The target is an FHA domain-containing protein from Cyanophyceae.

Target sequence: MADYSRVWATQTRRCSHPDRQWTIGRQKDCSIILRDRYVSRVHAVINSFLFANQPLYFIADYHSRNGTLINGLLIRHSTLLHHEDVIGIGRALLVFYYPEMFNEIDASMLSQLNKVSTSSVPWVG

Starting minibinder: MPLDLDPDEPFFVVFQDLDDGRVLVSIVQGDRTYDLGGPLDDDDPDRRRRRFRFLLRLYRRFRRRFPPRFRRWFRRLLRRLR

A model of the two together, with the target as the first chain:
Amino acid sequence: MADYSRVWATQTRRCSHPDRQWTIGRQKDCSIILRDRYVSRVHAVINSFLFANQPLYFIADYHSRNGTLINGLLIRHSTLLHHEDVIGIGRALLVFYYPEMFNEIDASMLSQLNKVSTSSVPWVG
Amino acid sequence: MPLDLDPDEPFFVVFQDLDDGRVLVSIVQGDRTYDLGGPLDDDDPDRRRRRFRFLLRLYRRFRRRFPPRFRRWFRRLLRRLR
């Protein structure tokens, strides 16, 4: 199993919010278990990080056989999830519901987050 | 099982097209999973009506983002939950 958590842990030490990680896949110990032969055992990972006192959620494909889609587009890097994004994994669809996201972040901060390159995590969705 | 979502936390609505032709709908929040498409035998009519209205709202909001087969399946599910 790849040590995915080490990469994320180094990015978050300025926040009081503990980093949280969810796995999506066929494997029974995943956080979200998808019973679909087109889904890898550990297919994708969602990590949360606290930004300006609001948790934000990033999804990354974990070297899956068939890839991970957001709103119909294949992701190649860790990608910020927005409220109502539709995630495609195999034959499953997951809708991310986070209505409070925009109430806590103004347009200026979101623009800065989209430009951040200090963690090797791309912001382009 | 009652649908008891924390309004302050994000959640996922998960739609799965199972290998045996069934489609499962669930909601995942934190470490809890609520199965909406499997247990049609909930005897509480108020919970069934709330579930129906919630799923109908999701369908109306997101139908353009669903593949056509999921839209057909979703409409079938809504009829069963009424």

Every structure and every verdict on binding here is computed rather than measured.

## Val14 to Phe

Is the binder weaker or stronger with Val14 to Phe? Far weaker, by prediction, than the parent, meaning the best design so far. Val14, on the binder's first strand, rests against target Leu94. With Phe, no reliable bound arrangement emerges, perhaps because the ring has no room.

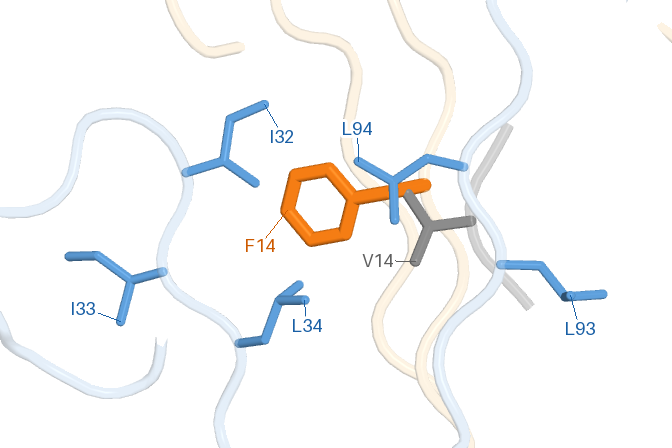
Val14 to Phe, with the old side chain gray, the new one orange and target residues, including Ile32, Leu34 and Leu94, blue. The close-ups each come from a single predicted structure, whose polar contacts are dashed; the discussion ignores those that don't recur across predictions.

## Phe11 to Tyr

Is Phe11 to Tyr an upgrade or a downgrade? Neither; it is a predicted sideways move. The binder shifts, but either ring at this first-strand position lies against target Tyr97, and the backbone hydrogen bond to that residue persists.

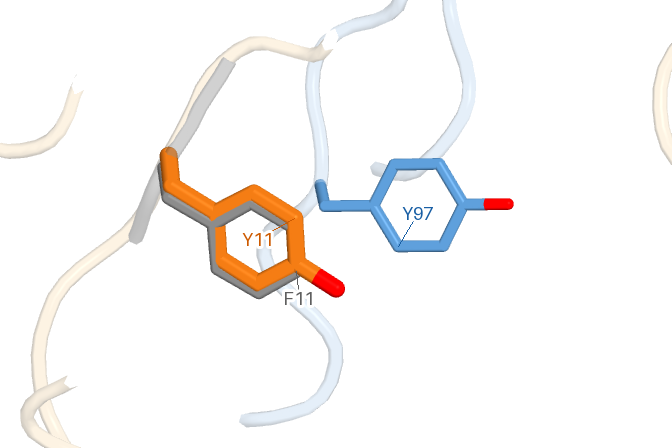
Phe11 to Tyr beside target Tyr97.

## Phe11 to Tyr, Asp41 to Glu

Do Phe11 to Tyr and Asp41 to Glu bring stronger binding? No; predicted binding roughly matches the parent's. Tyr11 again preserves the contacts with target Tyr97, while the binder's loop position 41 has no lasting partner either way.

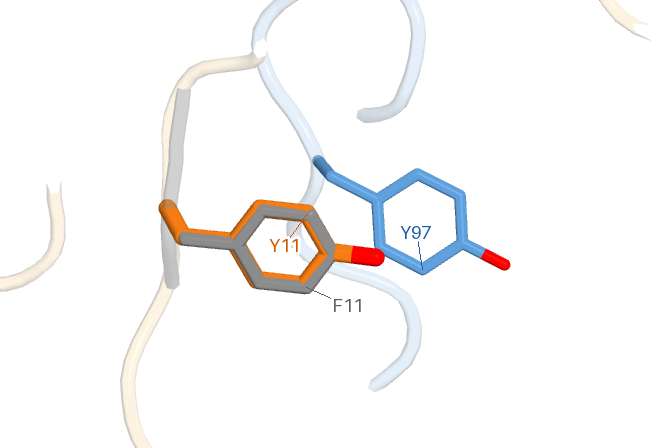
Phe11 to Tyr, with target Tyr97 drawn.

## Phe12 to Leu

How does binding fare with Phe12 to Leu? It is essentially unchanged in the prediction, and the parent stays. Phe12 reaches from the first strand into a hydrophobic patch of target Ile32, Ile46, Ile87, Leu94 and Phe96. Leu keeps Leu94 and Phe96 and finds target Trp22, which may compensate.

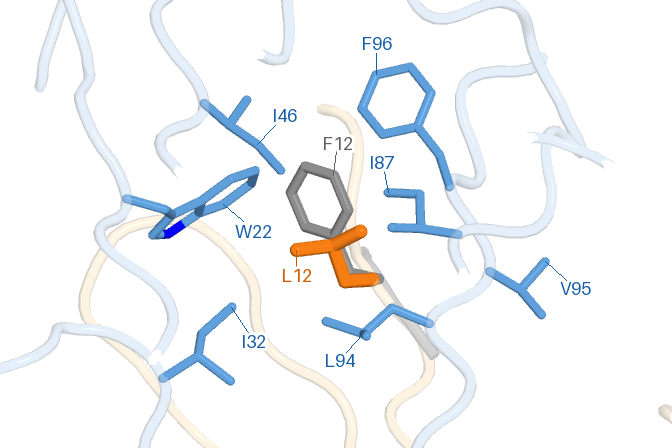
Phe12 to Leu, old binder overlaid on the new pose, near target Trp22, Leu94 and Phe96.

## Gln16 to Met, Gly30 to Ile

Should Gln16 to Met and Gly30 to Ile go forward? No; they are predicted to undermine binding severely. On the first strand, Met16 touches more of the target but cannot reproduce Gln's hydrogen bond to the target's Arg35 backbone. Loop residue Ile30 presses against target Trp22, the binder shifts, and its Phe15 side chain leaves target Leu93. Either change could be responsible.

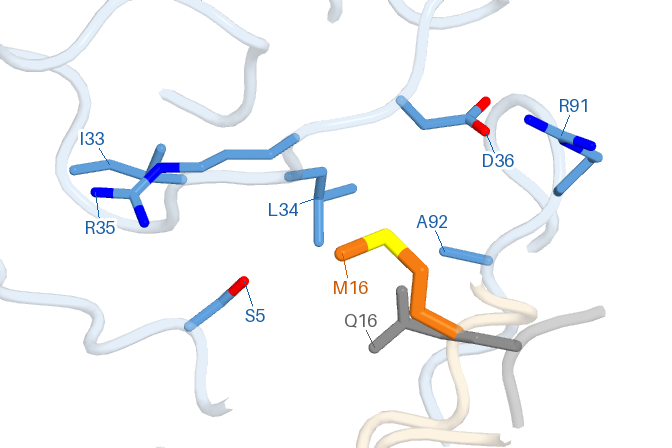
Gln16 to Met near target Leu34, Arg35, Asp36 and Ala92.

## Val13 to Ile, Arg61 to Tyr

Do Val13 to Ile and Arg61 to Tyr make the association less stable? No, computed stability is about the same. Ile13 keeps the strand's backbone bond to target Val95. On the first helix, Tyr61 trades a salt bridge with target Glu84 for hydrogen bonds to Glu84 and Asp106, plausibly a fair exchange.

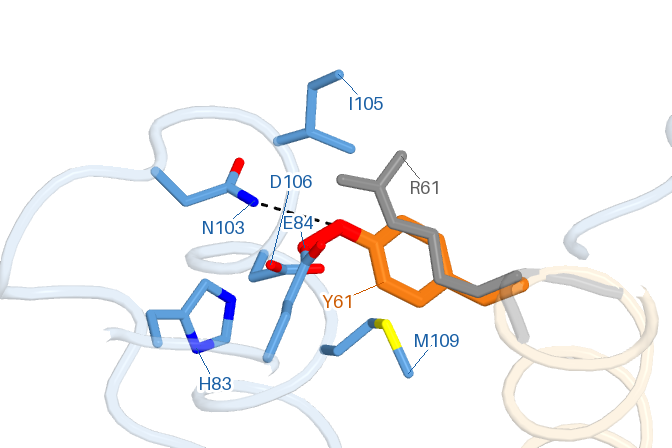
Arg61 to Tyr, overlaid, near target Glu84 and Asp106.

## Phe15 to Met

Weaker or stronger with Phe15 to Met? Stronger, by prediction, and this mutant becomes the parent. Met15 keeps both the first-strand backbone bond and the side-chain contact with target Leu93, while binder Arg69 gains a hydrogen bond to the target's Arg91 backbone. A flexible side chain may fit here more easily than a rigid ring.

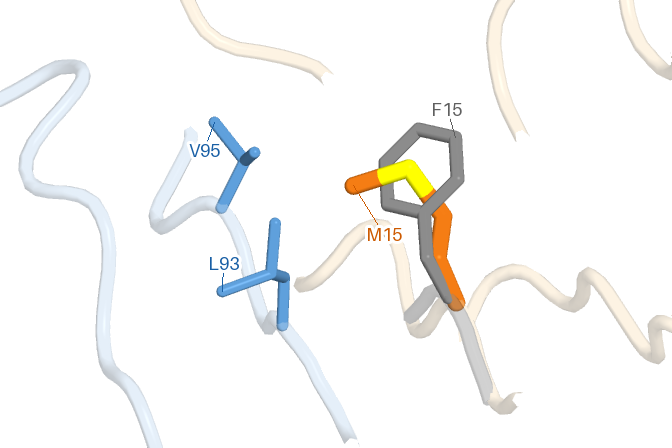
Phe15 to Met beside target Leu93 and Val95.

## Phe12 to Tyr

Is Phe12 to Tyr an upgrade or a downgrade? A predicted downgrade. The ring still meets target Ile32, Ile46, Ile87 and Phe96, but the binder moves and loses its Arg69 hydrogen bond. A hydroxyl is probably costly to bury among such nonpolar neighbors.

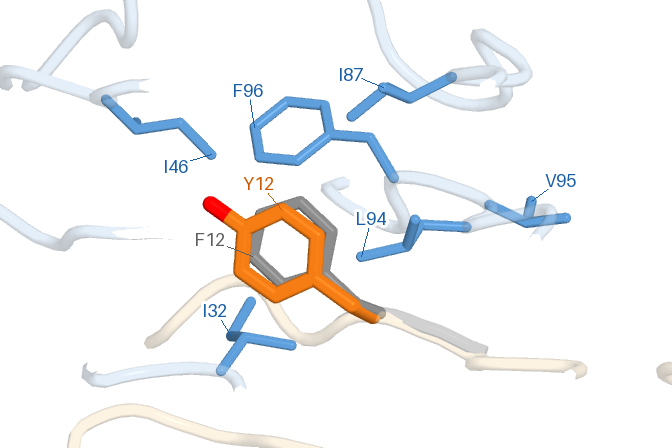
Phe12 to Tyr among target Ile32, Ile46, Ile87 and Phe96.

## Asp31 to Gly, Arg61 to Phe

Do Asp31 to Gly and Arg61 to Phe bring stronger binding? No, predicted binding weakens. The binder's loop position 31 makes no lasting contact either way. Phe61 lies against target His83, Glu84 and Tyr97 but forfeits the Glu84 salt bridge, a likely cost, and binder Arg69 loses its hydrogen bond.

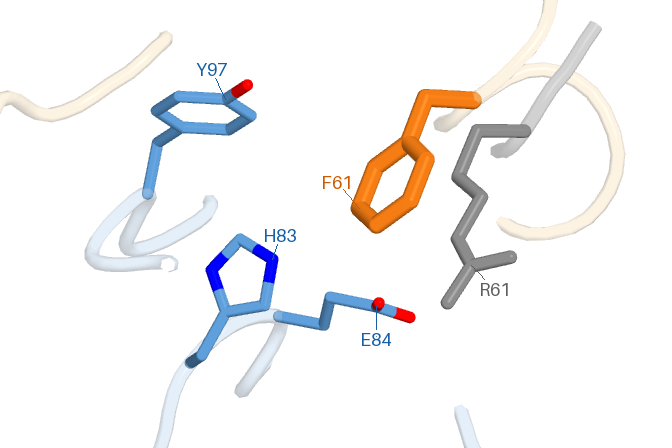
Arg61 to Phe near target His83, Glu84 and Tyr97.

## Gly38 to Val

What does Gly38 to Val do to binding? Very little, by prediction, so it is not kept. Neither residue engages the target from this loop, and a new contact between binder Leu58 and target Tyr97 brings no evident benefit.

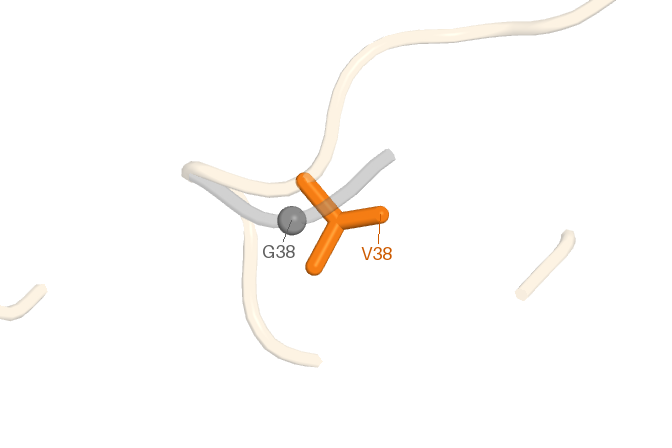
Gly38 to Val, with no target residue near enough to draw.

## Pro7 to His, Met15 to Ile

Should Pro7 to His and Met15 to Ile go forward? No; they are expected to undermine binding. Loop residue His7 gives up a glancing contact with target Glu100. Ile15 keeps its backbone bond to target Leu93 but loses the side-chain packing, perhaps for lack of reach. Binder Arg69's hydrogen bond also disappears.

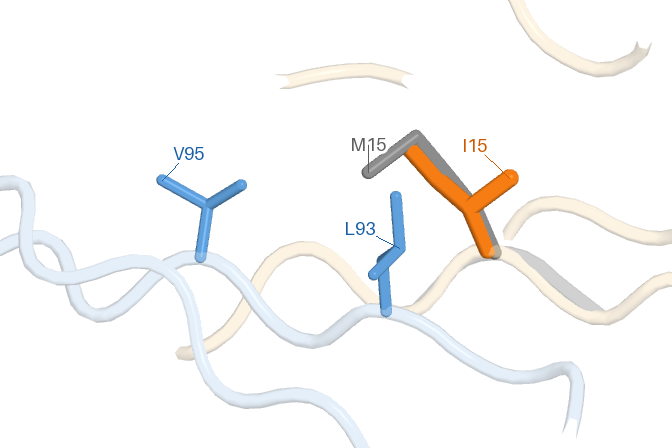
Met15 to Ile beside target Leu93 and Val95.

## Phe12 to Ile, Leu18 to Val

Do Phe12 to Ile and Leu18 to Val make the association less stable? Yes, modelled stability falls. Ile12 meets target Trp22 and Leu94 instead of Ile32, Ile46, Ile87 and Phe96, and the binder shifts. Farther along the strand, Val18 preserves the contact with target Arg35, making position 12 the likelier, though unproven, cause.

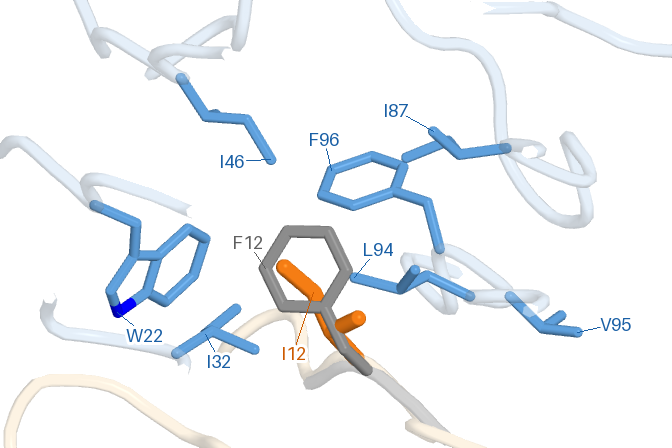
Phe12 to Ile near target Trp22, Ile32, Leu94 and Phe96.

## Asp17 to Trp

Weaker or stronger with Asp17 to Trp? Weaker, by prediction. In this parent, first-strand Asp17 forms a salt bridge with target Arg91. Trp substitutes a backbone hydrogen bond, apparently too little to offset losing both the charge pair and binder Arg69's bond to the same residue.

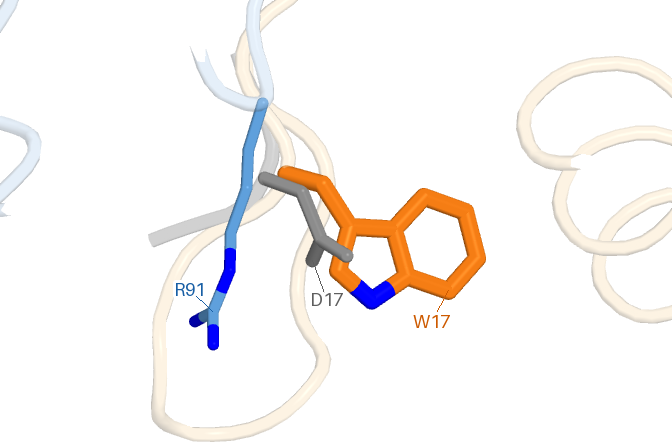
Asp17 to Trp beside target Arg91.

## Phe11 to Tyr, Arg65 to Phe

Is Phe11 to Tyr with Arg65 to Phe an upgrade or a downgrade? A predicted upgrade, and both changes enter the parent. On the first helix, Arg65 hydrogen-bonds to target Asn71 and the Glu84 backbone, whereas Phe65 lies across target Glu84, Val86 and Val95. Binder Arg64 takes over the Glu84 salt bridge from Arg61.

Tyr11 keeps its contacts and was neutral earlier, so covering the valines with a ring may drive the gain, but Phe65 is never tested alone.

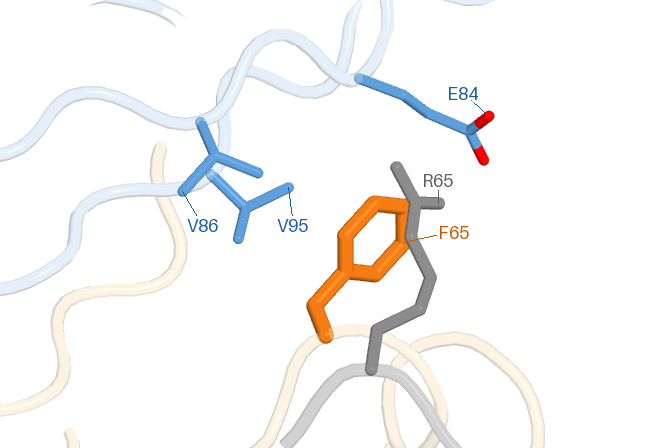
Arg65 to Phe, overlaid, near target Glu84, Val86 and Val95.

## Leu24 to Ile, Phe70 to Met

Do Leu24 to Ile and Phe70 to Met bring stronger binding? Yes, stronger binding is predicted, and both are kept. Neither old residue steadily touches the target. Now second-strand Ile24 grazes target Arg35, and second-helix Met70 brushes target Arg91 and Leu93. The benefit may be indirect: as the binder resettles, its Val13 and Leu58 meet target Tyr97, and its Val14 meets target Ile32.

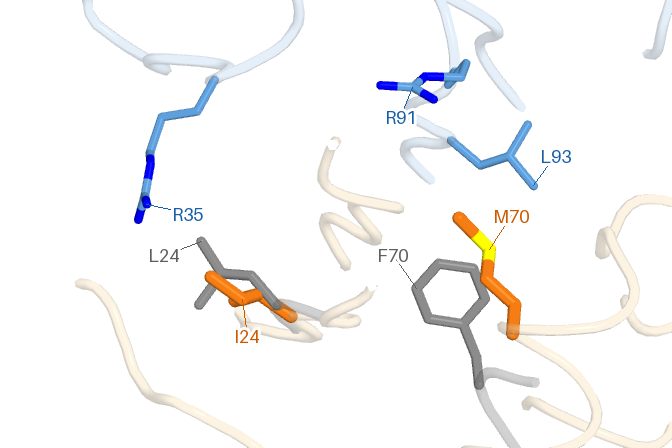
Leu24 to Ile and Phe70 to Met, with target Arg35, Arg91 and Leu93.

## Arg61 to Phe, Phe65 to Arg

How does binding fare with Arg61 to Phe and Phe65 to Arg? It is greatly impaired in the prediction. The salt bridge to target Glu84, back with Arg61 in this parent, passes to Arg65. Meanwhile binder Val13, Val14 and Met15 lose their packing against target Tyr97, Ile32 and Leu93, respectively. Keeping the charge pair seems insufficient when the strand fits less closely.

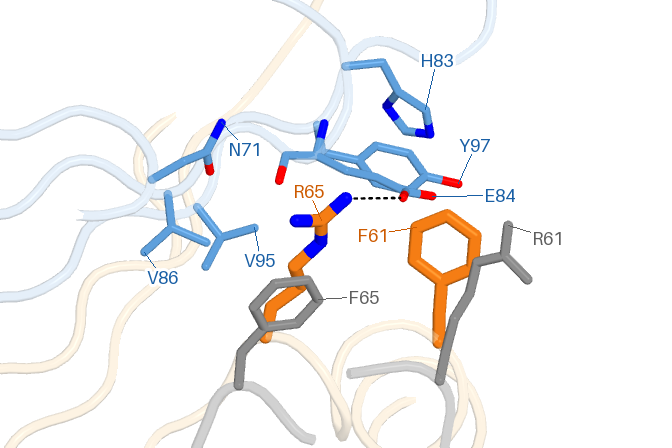
Arg61 to Phe and Phe65 to Arg, overlaid, near target Glu84, Val86 and Tyr97.

## Arg61 to Met

Should Arg61 to Met go forward? No; it is predicted to undermine binding. Met is long but uncharged, and only skims target Glu84, where Arg both packs and forms a salt bridge. This single change suggests that Glu84 needs a polar partner.

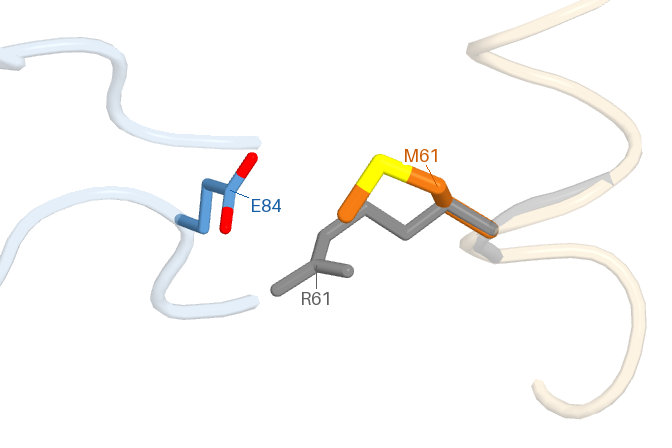
Arg61 to Met, overlaid, beside target Glu84.

## Tyr11 to Leu, Leu58 to Ile

Do Tyr11 to Leu and Leu58 to Ile make the association less stable? Yes, far less stable by prediction. Leu11 still bonds to and touches target Tyr97, but first-helix Ile58 and binder Val13 no longer pack against that ring. Thinner coverage of Tyr97 may explain the drop, though the two changes cannot be separated.

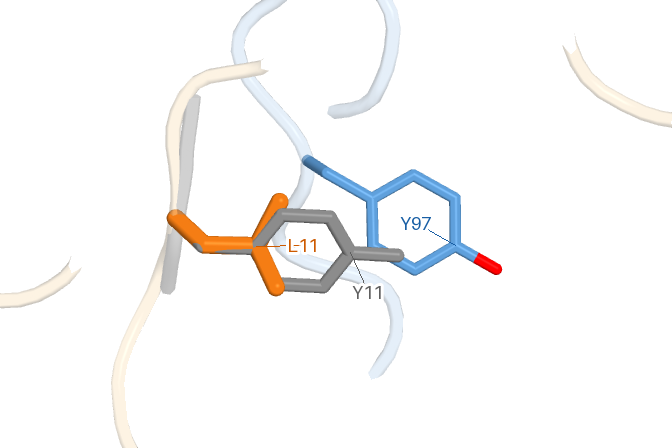
Tyr11 to Leu beside target Tyr97.

## Tyr11 to Phe, Asp17 to Gly

Weaker or stronger with Tyr11 to Phe and Asp17 to Gly? Weaker, by prediction. Local contacts do not explain it: Phe11 still holds target Tyr97, and position 17 only grazes target Arg91 either way. Glycine may loosen the strand, since binder Val14 and Leu18 slip away from target Ile32 and Arg35.

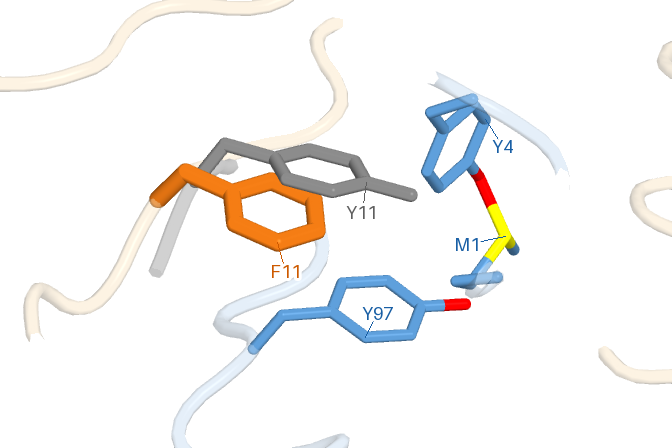
Tyr11 to Phe, overlaid, near target Met1, Tyr4 and Tyr97.

## The resulting design

The best design carries Phe11 to Tyr, Phe15 to Met, Leu24 to Ile, Arg65 to Phe and Phe70 to Met. It is predicted to bind far better than the starting minibinder, with a confidently modelled interface.

Final sequence: MPLDLDPDEPYFVVMQDLDDGRVIVSIVQGDRTYDLGGPLDDDDPDRRRRRFRFLLRLYRRFRRFFPPRMRRWFRRLLRRLR

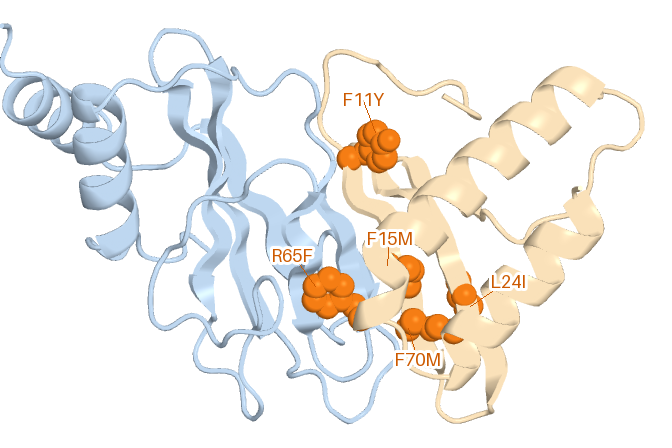
The whole final complex, with the target pale blue, the binder pale orange and the changed side chains as orange spheres.

## What this target wants

The predictions favor a binder strand whose positions 11, 13 and 15 pair, backbone to backbone, with target Tyr97, Val95 and Leu93. Along it they favor an aromatic ring at 11, Phe in the hydrophobic patch at 12 (Leu is tolerated), compact Val at 14 and flexible Met at 15. Polar residues follow: Gln16 bonds to the target's Arg35 backbone, while Asp17 and Asp19 offer negative charge near target Arg91.

From the binder's first helix, the predictions favor Leu58 against target Tyr97, Arg or another hydrogen-bonding side chain at 61 for target Glu84, and Phe62 and Phe65 over target Val86.

They disfavor a bulky ring at binder position 14, a hydroxyl at 12, Trp at 17 and purely nonpolar side chains at 61. Ile at 12, 15 or 58, Met at 16 and Gly at 17 also look risky, though each appears only alongside another change.